The starting design was a nanobody modelled against an archaeal nucleotidyltransferase domain-containing protein, with all three CDR loops and part of its framework resting on a largely hydrophobic surface.

Target sequence: MGEEERIDAILIWGSYAKREESARSDVDICIVAPGVDPYLLYKRTLKVGGLDGRLDIKIFELLPLYLKMEVIRDHEIIYARDRLRLYEYFYFFRKLWADQKRRQRL

Starting nanobody: DVQLVESGGGLVQPGGSLRLSCAASGDVSSILFAGWYRQAPGKQRELVATILSPDMTLYADSVKGRFTISRDNAKNTVYLQMNSLRPEDTAVYYCNAMVTLRSGGPGRYWGQGTLVTVSS

Computed backbone of the complex, before any changes:
């Protein structure tokens, strides 16, 4: 039961996924892994050799909702265990976001 | 510009081994991350393995324990060691890498593919 068996997706997002990258832009990676302790996974990302090579890795479950929505809106899938289940998971956050906006606009 | 060139494919008997290489050349400063994908006839392309660092690798369940991804940063080359090969591993194997360009910006590239055939 390795950690990689519970990763649901690895995504490219941010400026590269929006095709707004520049010569100095970081490449933003987001790991989606609801079945993994996100803090332990985060600690592993600190050891990624690509950090000084401009690779920025985020853990989806640790992101505030507004950043989760940015990932959901604009991403490229590197890996997905099950695309349908991934998009069902994303739809949950889309509904949460819509409900939050309604309450804030009242 | 950048080219990714795969090599090491071929015909091998079940239980055999092959080592695939993917060399990045051209306007490449470094590899940020890379992966191996495969596509069998009539199937969609699927991830086989990806490497973000020596400590962060991911494998498809079907190859776990049999395949090992690695990289040599000095040579800008990514490897896939394939052991205990099975007929269902028969596919065209593609390298994909996100690189830092010497001229600027990151870029994501695909290789042309190398055929692996596992047959008795």
């Amino acid at each position: 039961m390795g950690e990689e068996e519970r990763i649901d997706a690895i995504l490219i997002w941010g400026s590269y996924a929006k095709r707004e990258e520049s010569a100095r832009s970081d490449v933003d990676i987001c790991i989606v892994a609801p079945g993994v302790d996100p803090y332990l996974l985060y600690k592993r990302t600190l050891k990624v050799g690509g950090l000084d090579g401009r690779l920025d890795i985020k853990i989806f479950e640790l992101l505030p909702l507004y950043l989760k929505m940015e990932v959901i809106r604009d991403h490229e899938i590197i890996y997905a265990r099950d695309r349908l289940r991934l998009y069902e998971y994303f739809y949950f956050f889309r509904k949460l976001w819509a409900d939050q906006k309604r309450r804030q606009r009242l | 510009d950048v080219q990714l060139v795969e090599s090491g494919g071929g015909l091998v008997q079940p239980g055999g081994s092959l080592r695939l290489s993917c060399a990045a050349s051209g306007d490449v400063s470094s590899i940020l991350f890379a992966g191996w994908y495969r596509q069998a006839p009539g199937k969609q392309r699927e991830l086989v393995a990806t490497i973000l660092s020596p400590d962060m690798t991911l494998y498809a369940d079907s190859v776990k324990g049999r395949f090992t991804i690695s990289r040599d940063n000095a040579k800008n080359t990514v490897y896939l060691q394939m052991n205990s090969l099975r007929p269902e591993d028969t596919a065209v194997y593609y390298c994909n890498a996100m690189v830092t360009l010497r001229s600027g910006g990151p870029g994501r590239y695909w290789g042309q593919g190398t055929l692996v055939t596992v047959s008795s």

Binder F33 in CDR1 sat among the target's strand residues I12, I29, L55 and I78 (numbering is sequential along each chain). In CDR2, M56 lay between target I31 and the helix bearing R44 and T45, while L58 covered target I7, I10 and Y79. CDR3 reached the target loop around A23, and its R108 formed a salt bridge with target E76. Every structure and verdict on binding here came from a prediction of the interface, not from measurement.

## Variant 1: F33H/L52Y

With F33H/L52Y, the modelled interface deteriorated sharply from the start, and the nanobody could not be placed reliably. Histidine offered a smaller, more polar ring to the four aliphatic target residues around binder F33. Tyrosine added bulk where L52 had only grazed target V48, L55 and I57. Either substitution could have been responsible.

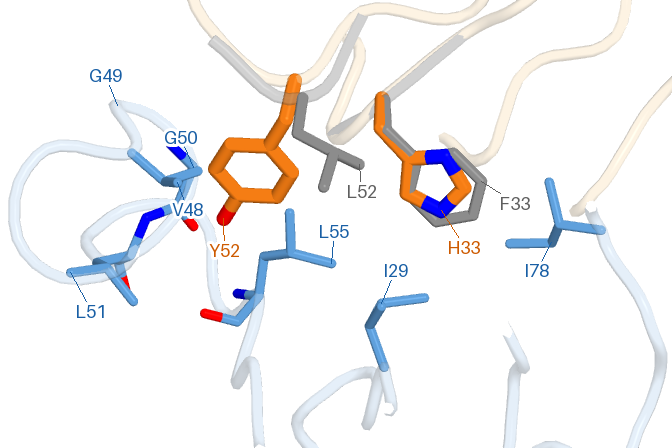
F33H/L52Y laid onto the earlier pose near target I29, V48, L55 and I78, with old side chains gray, new ones orange and target residues blue. Each close-up shows one of several predicted models, with close polar atoms joined by dashes; the text follows the consensus of the predictions, so the two can differ.

## Variant 2: L32F/P106V

L32F/P106V ranked far worse than the starting design and gave no dependable pose. Both original residues had rested against target V27, and the proline also met target E21. The larger ring may have crowded this spot, or losing proline's rigidity may have loosened CDR3.

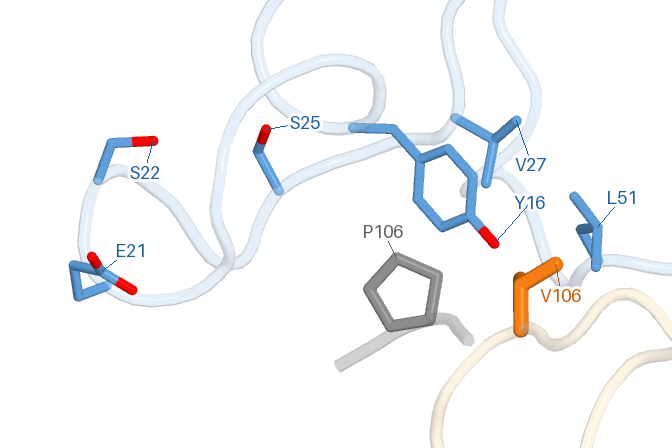
P106V beside target Y16, E21 and V27.

## Variant 3: R108G

The single substitution R108G ranked far worse, leaving no trustworthy pose. Arginine had both lain against target I12 and paired with the carboxylate of target E76. Glycine can do neither and makes the backbone more flexible, so packing, charge and loop shape may all have contributed.

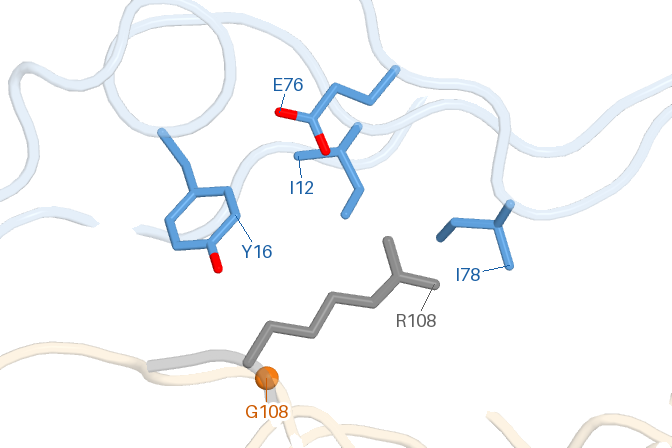
R108G with target I12, Y16 and E76.

## Variant 4: S53G/G105H

The modelled interface improved with S53G/G105H, which became the best design so far. Removing the serine side chain reduced contact with target V48. At binder position 105, a backbone hydrogen bond to target A23 gave way to histidine packing against target S22 and A23. Target R54 also gained a contact with binder L32 and a hydrogen bond to the backbone of binder G104. Neither substitution could be credited alone.

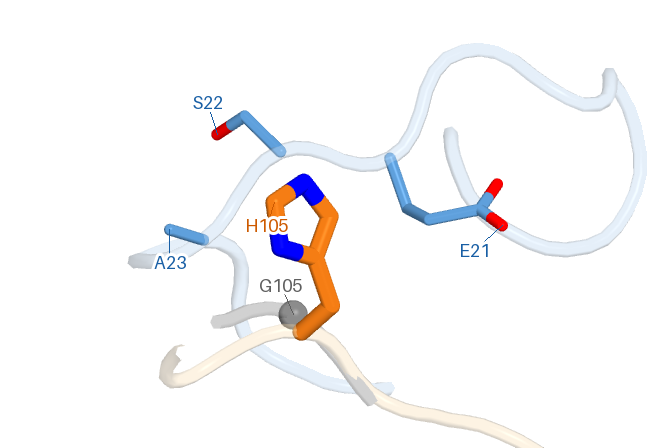
G105H beside target E21, S22 and A23.

## Variant 5: S30N/T100W

S30N/T100W left the ranking essentially unchanged and was not kept. Asparagine, like serine, only brushed target D52. Tryptophan settled against target S25 and R54, and binder L58 regained target I10, but the hydrogen bond from binder G104 to target R54 disappeared. Gains and losses may have cancelled.

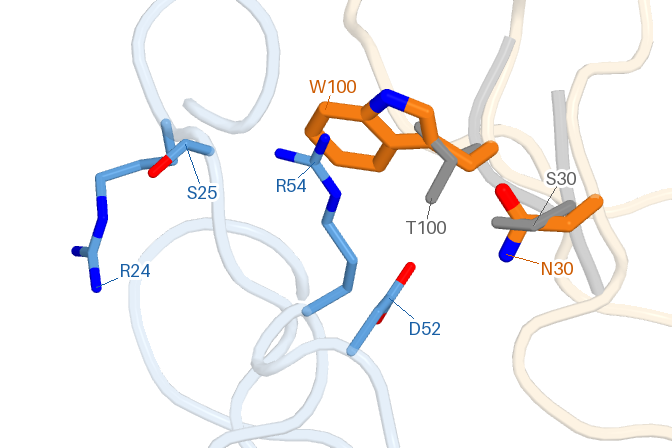
S30N/T100W near target S25, D52 and R54.

## Variant 6: F33G/G53D

F33G/G53D ranked far worse than the best design so far. Glycine kept no stable contact where phenylalanine had met four hydrophobic side chains, and aspartate placed a charge against the nonpolar target V48. Binder D55 and M56 both lost target R44, and binder M98 lost target Y16. The missing ring was a likely cause, though its effect was not isolated.

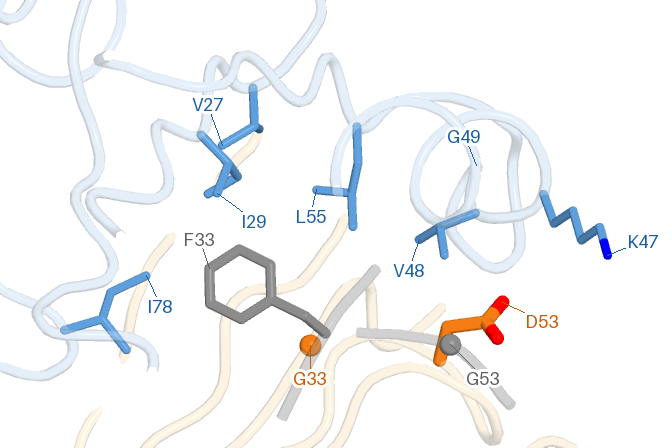
F33G/G53D with target I29, V48, L55 and I78.

## Variant 7: L52P/L58M

A large deterioration of the modelled interface followed L52P/L58M. Methionine retained target I7 and Y79 and added target E4, while proline, like the leucine before it, made only glancing contacts. The clearest loss lay at binder M56, which came away from target R44, T45 and V48. Proline may have distorted CDR2, although the methionine could have shared responsibility.

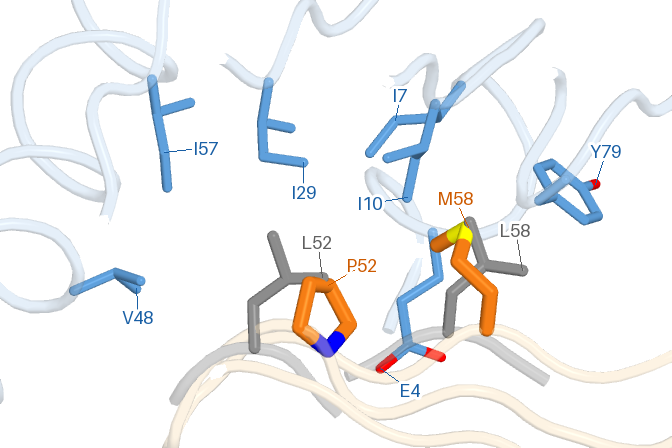
L52P/L58M near target E4, I7, V48 and Y79.

## Variant 8: M56F

M56F ranked level with the best design so far, and methionine was retained. The ring preserved contact with target I31, L41, R44, T45 and V48 and also reached target I7, while binder H105 gained a hydrogen bond to the backbone of target A23. The site apparently accepted either large hydrophobic side chain, with no predicted reward for the extra contacts.

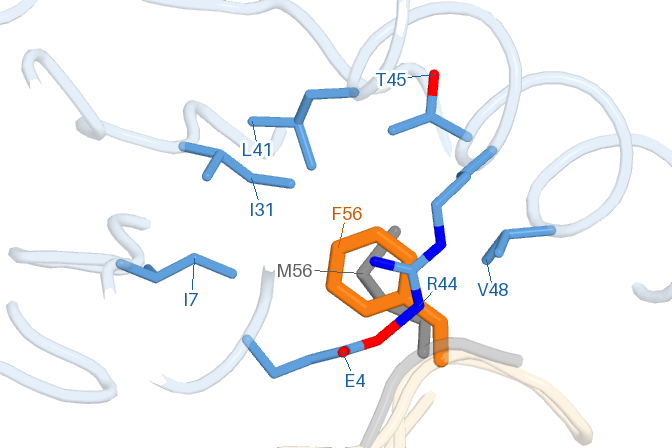
M56F among target I7, I31, L41, R44, T45 and V48.

## Variant 9: T50V/L58F

T50V/L58F ranked better and was carried forward alongside S53G/G105H. Valine skimmed target I10 and I78 as threonine had, but without a hydroxyl group. Phenylalanine lay against target I7, I10 and I31, where leucine had met target I7 and Y79; binder M56 gave up target I31. Both substitutions plausibly suited these isoleucine-rich strands, and their contributions could not be separated.

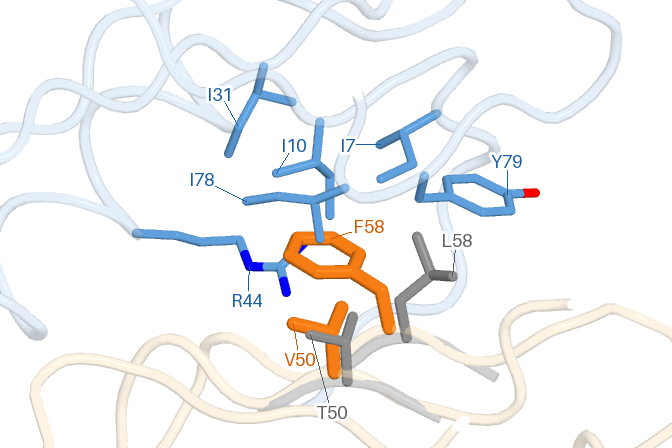
T50V/L58F with target I7, I10, I31 and I78.

## Variant 10: D55T/H105G

D55T/H105G made no appreciable difference to the ranking and was set aside. The restored glycine recovered its backbone hydrogen bond with target A23. Threonine lost the aspartate's contacts with target R44 and K47, but the backbone of binder T57 bonded to target R44 instead. Amid these and other exchanges, the result suggested that the histidine was not essential.

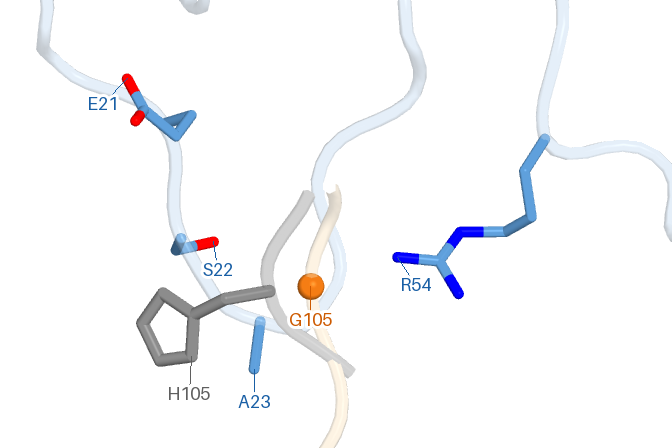
H105G near target S22, A23 and R54.

## Variant 11: F33Y/R108L

The modelled interface deteriorated with F33Y/R108L. Tyrosine kept target I29, L55 and I78 but lost target I12, and it brought a hydroxyl into nonpolar surroundings. Leucine merely grazed target Y16, forfeiting the arginine's backbone hydrogen bond to that residue, its contact with target I12 and its salt bridge with target E76. Together with R108G, this pointed to a preference for arginine here.

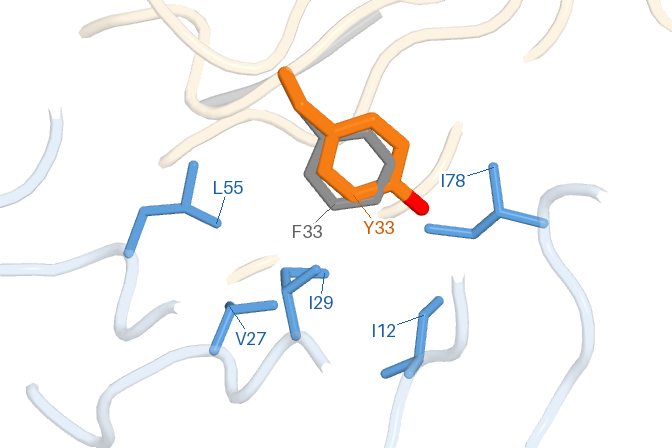
F33Y among target I12, I29, L55 and I78.

## Variant 12: M56Q/M98W

M56Q/M98W ranked far worse, and no credible pose emerged. Binder M56 had leaned on target R44 and V48, and binder M98 on target Y16 and V27. Glutamine may have been too polar for a site that accepted methionine and phenylalanine, or tryptophan too bulky to replace a flexible chain.

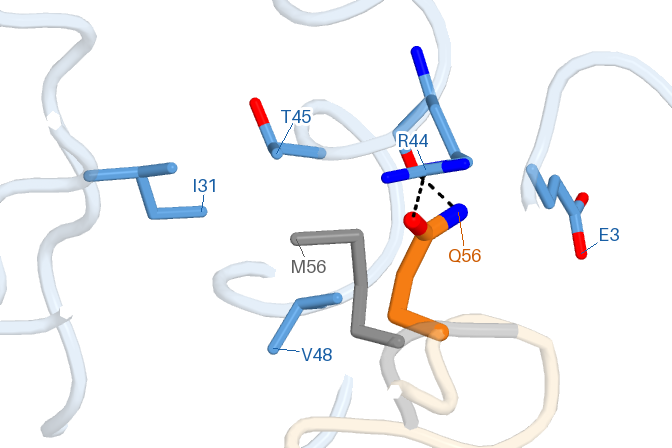
M56Q beside target I31, R44, T45 and V48.

## Variant 13: L52R/G53D

L52R/G53D ranked worse than the best design so far. Arginine kept the leucine's contact with target I57, added target V48 and L55, and hydrogen-bonded to the backbone of target G49; aspartate met target L51. Other contacts formed too, but binder D55 and M56 lost target R44, and binder F58 lost target I31. Those losses, or the cost of placing two charges against nonpolar residues, may have outweighed the gains.

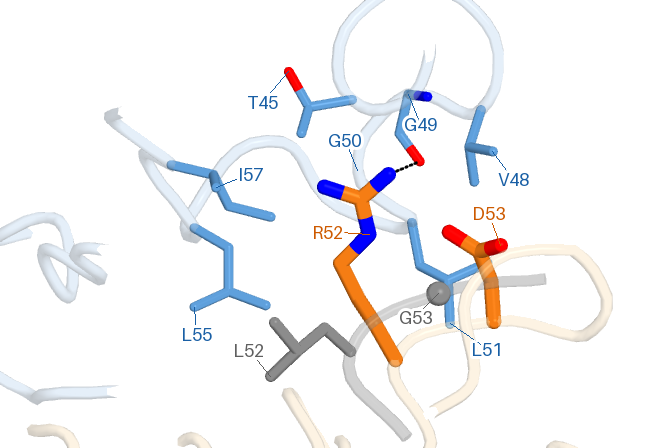
L52R/G53D with target V48, G49, L51, L55 and I57.

## Variant 14: L32A/L52N

Under L32A/L52N the modelled interface deteriorated severely, and the pose became uncertain. Binder L32 had covered target V27 and R54, and binder L52 had rested on target I57. Shortening one leucine and making the other polar probably removed useful hydrophobic surface.

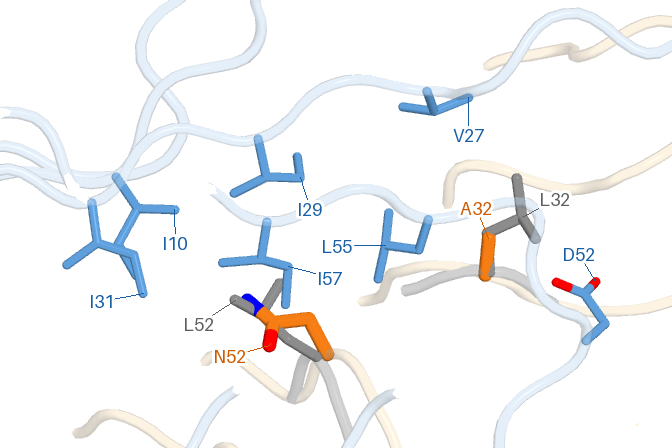
L32A/L52N laid onto the earlier pose near target V27, L55 and I57.

## Variant 15: P54D

P54D alone improved the modelled interface and gave the new best design so far. Proline had lightly touched target L51, and aspartate made similarly faint contact with target V48, G49 and L51. Binder M56 regained target I31, while binder D55 lost its hydrogen bond to target R44. These contacts did not clearly explain the gain; freeing the backbone from proline may have let CDR2 settle.

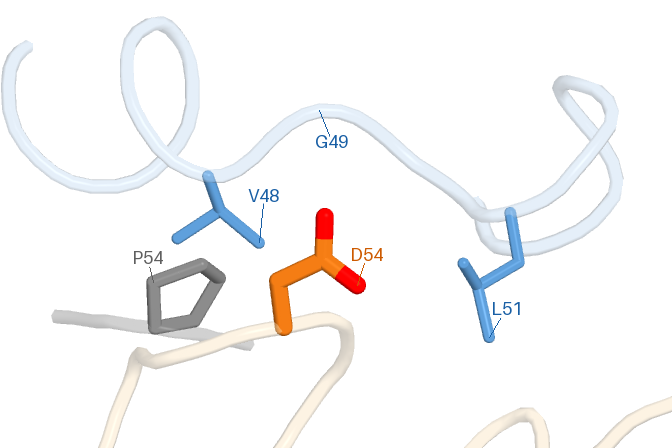
P54D near target V48, G49 and L51.

## Variant 16: V50W/G104V

V50W/G104V ranked far worse and was discarded. Tryptophan pressed against target I10 and I78, while binder F58 left target I10 and I31 for Y79, as though the two rings competed for space. Valine at binder position 104 only brushed target A23 and lacked the glycine's backbone hydrogen bond to target R54. Either disturbance could have mattered.

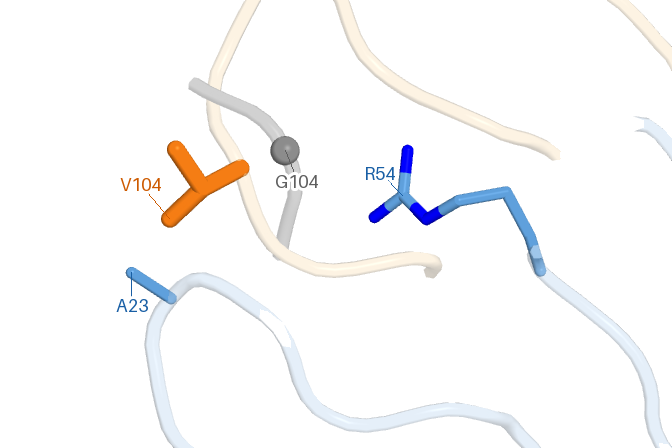
G104V with target A23 and R54.

## What the target favored

The best design overall was variant 15, carrying T50V/S53G/P54D/L58F/G105H. It ranked far better than the start, and its interface was predicted with confidence.

Final nanobody: DVQLVESGGGLVQPGGSLRLSCAASGDVSSILFAGWYRQAPGKQRELVAVILGDDMTFYADSVKGRFTISRDNAKNTVYLQMNSLRPEDTAVYYCNAMVTLRSGHPGRYWGQGTLVTVSS

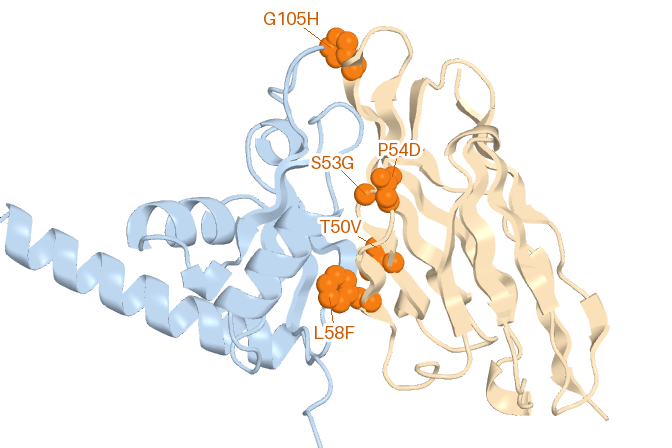
The whole final complex, with the target pale blue, the binder pale orange and side chains that differ from the start as orange spheres.

The predictions favored hydrophobic cover for the target's strands and adjoining helix: phenylalanine at binder positions 33 and 58, methionine or phenylalanine at 56, leucine at 32 and 52, methionine at 98 and a compact valine at 50. Most of these preferences were inferred from paired substitutions. Around this core, binder R108 paired with target E76, binder G104 bonded to target R54, and binder P106 lay against target Y16, E21 and V27. Framework residues Y37, L47 and D61, never varied, met target I78, Y79 and R81 respectively. Aspartate was preferred to proline at binder position 54.

Designs ranked worse when they shrank the core side chains or made them polar, replaced binder R108, or included bulky rings at binder positions 32, 50, 52 or 98. Added contacts alone did not reliably improve predicted binding, and several variants that gained them ranked worse while binder M56 or F58 lost part of its existing fit.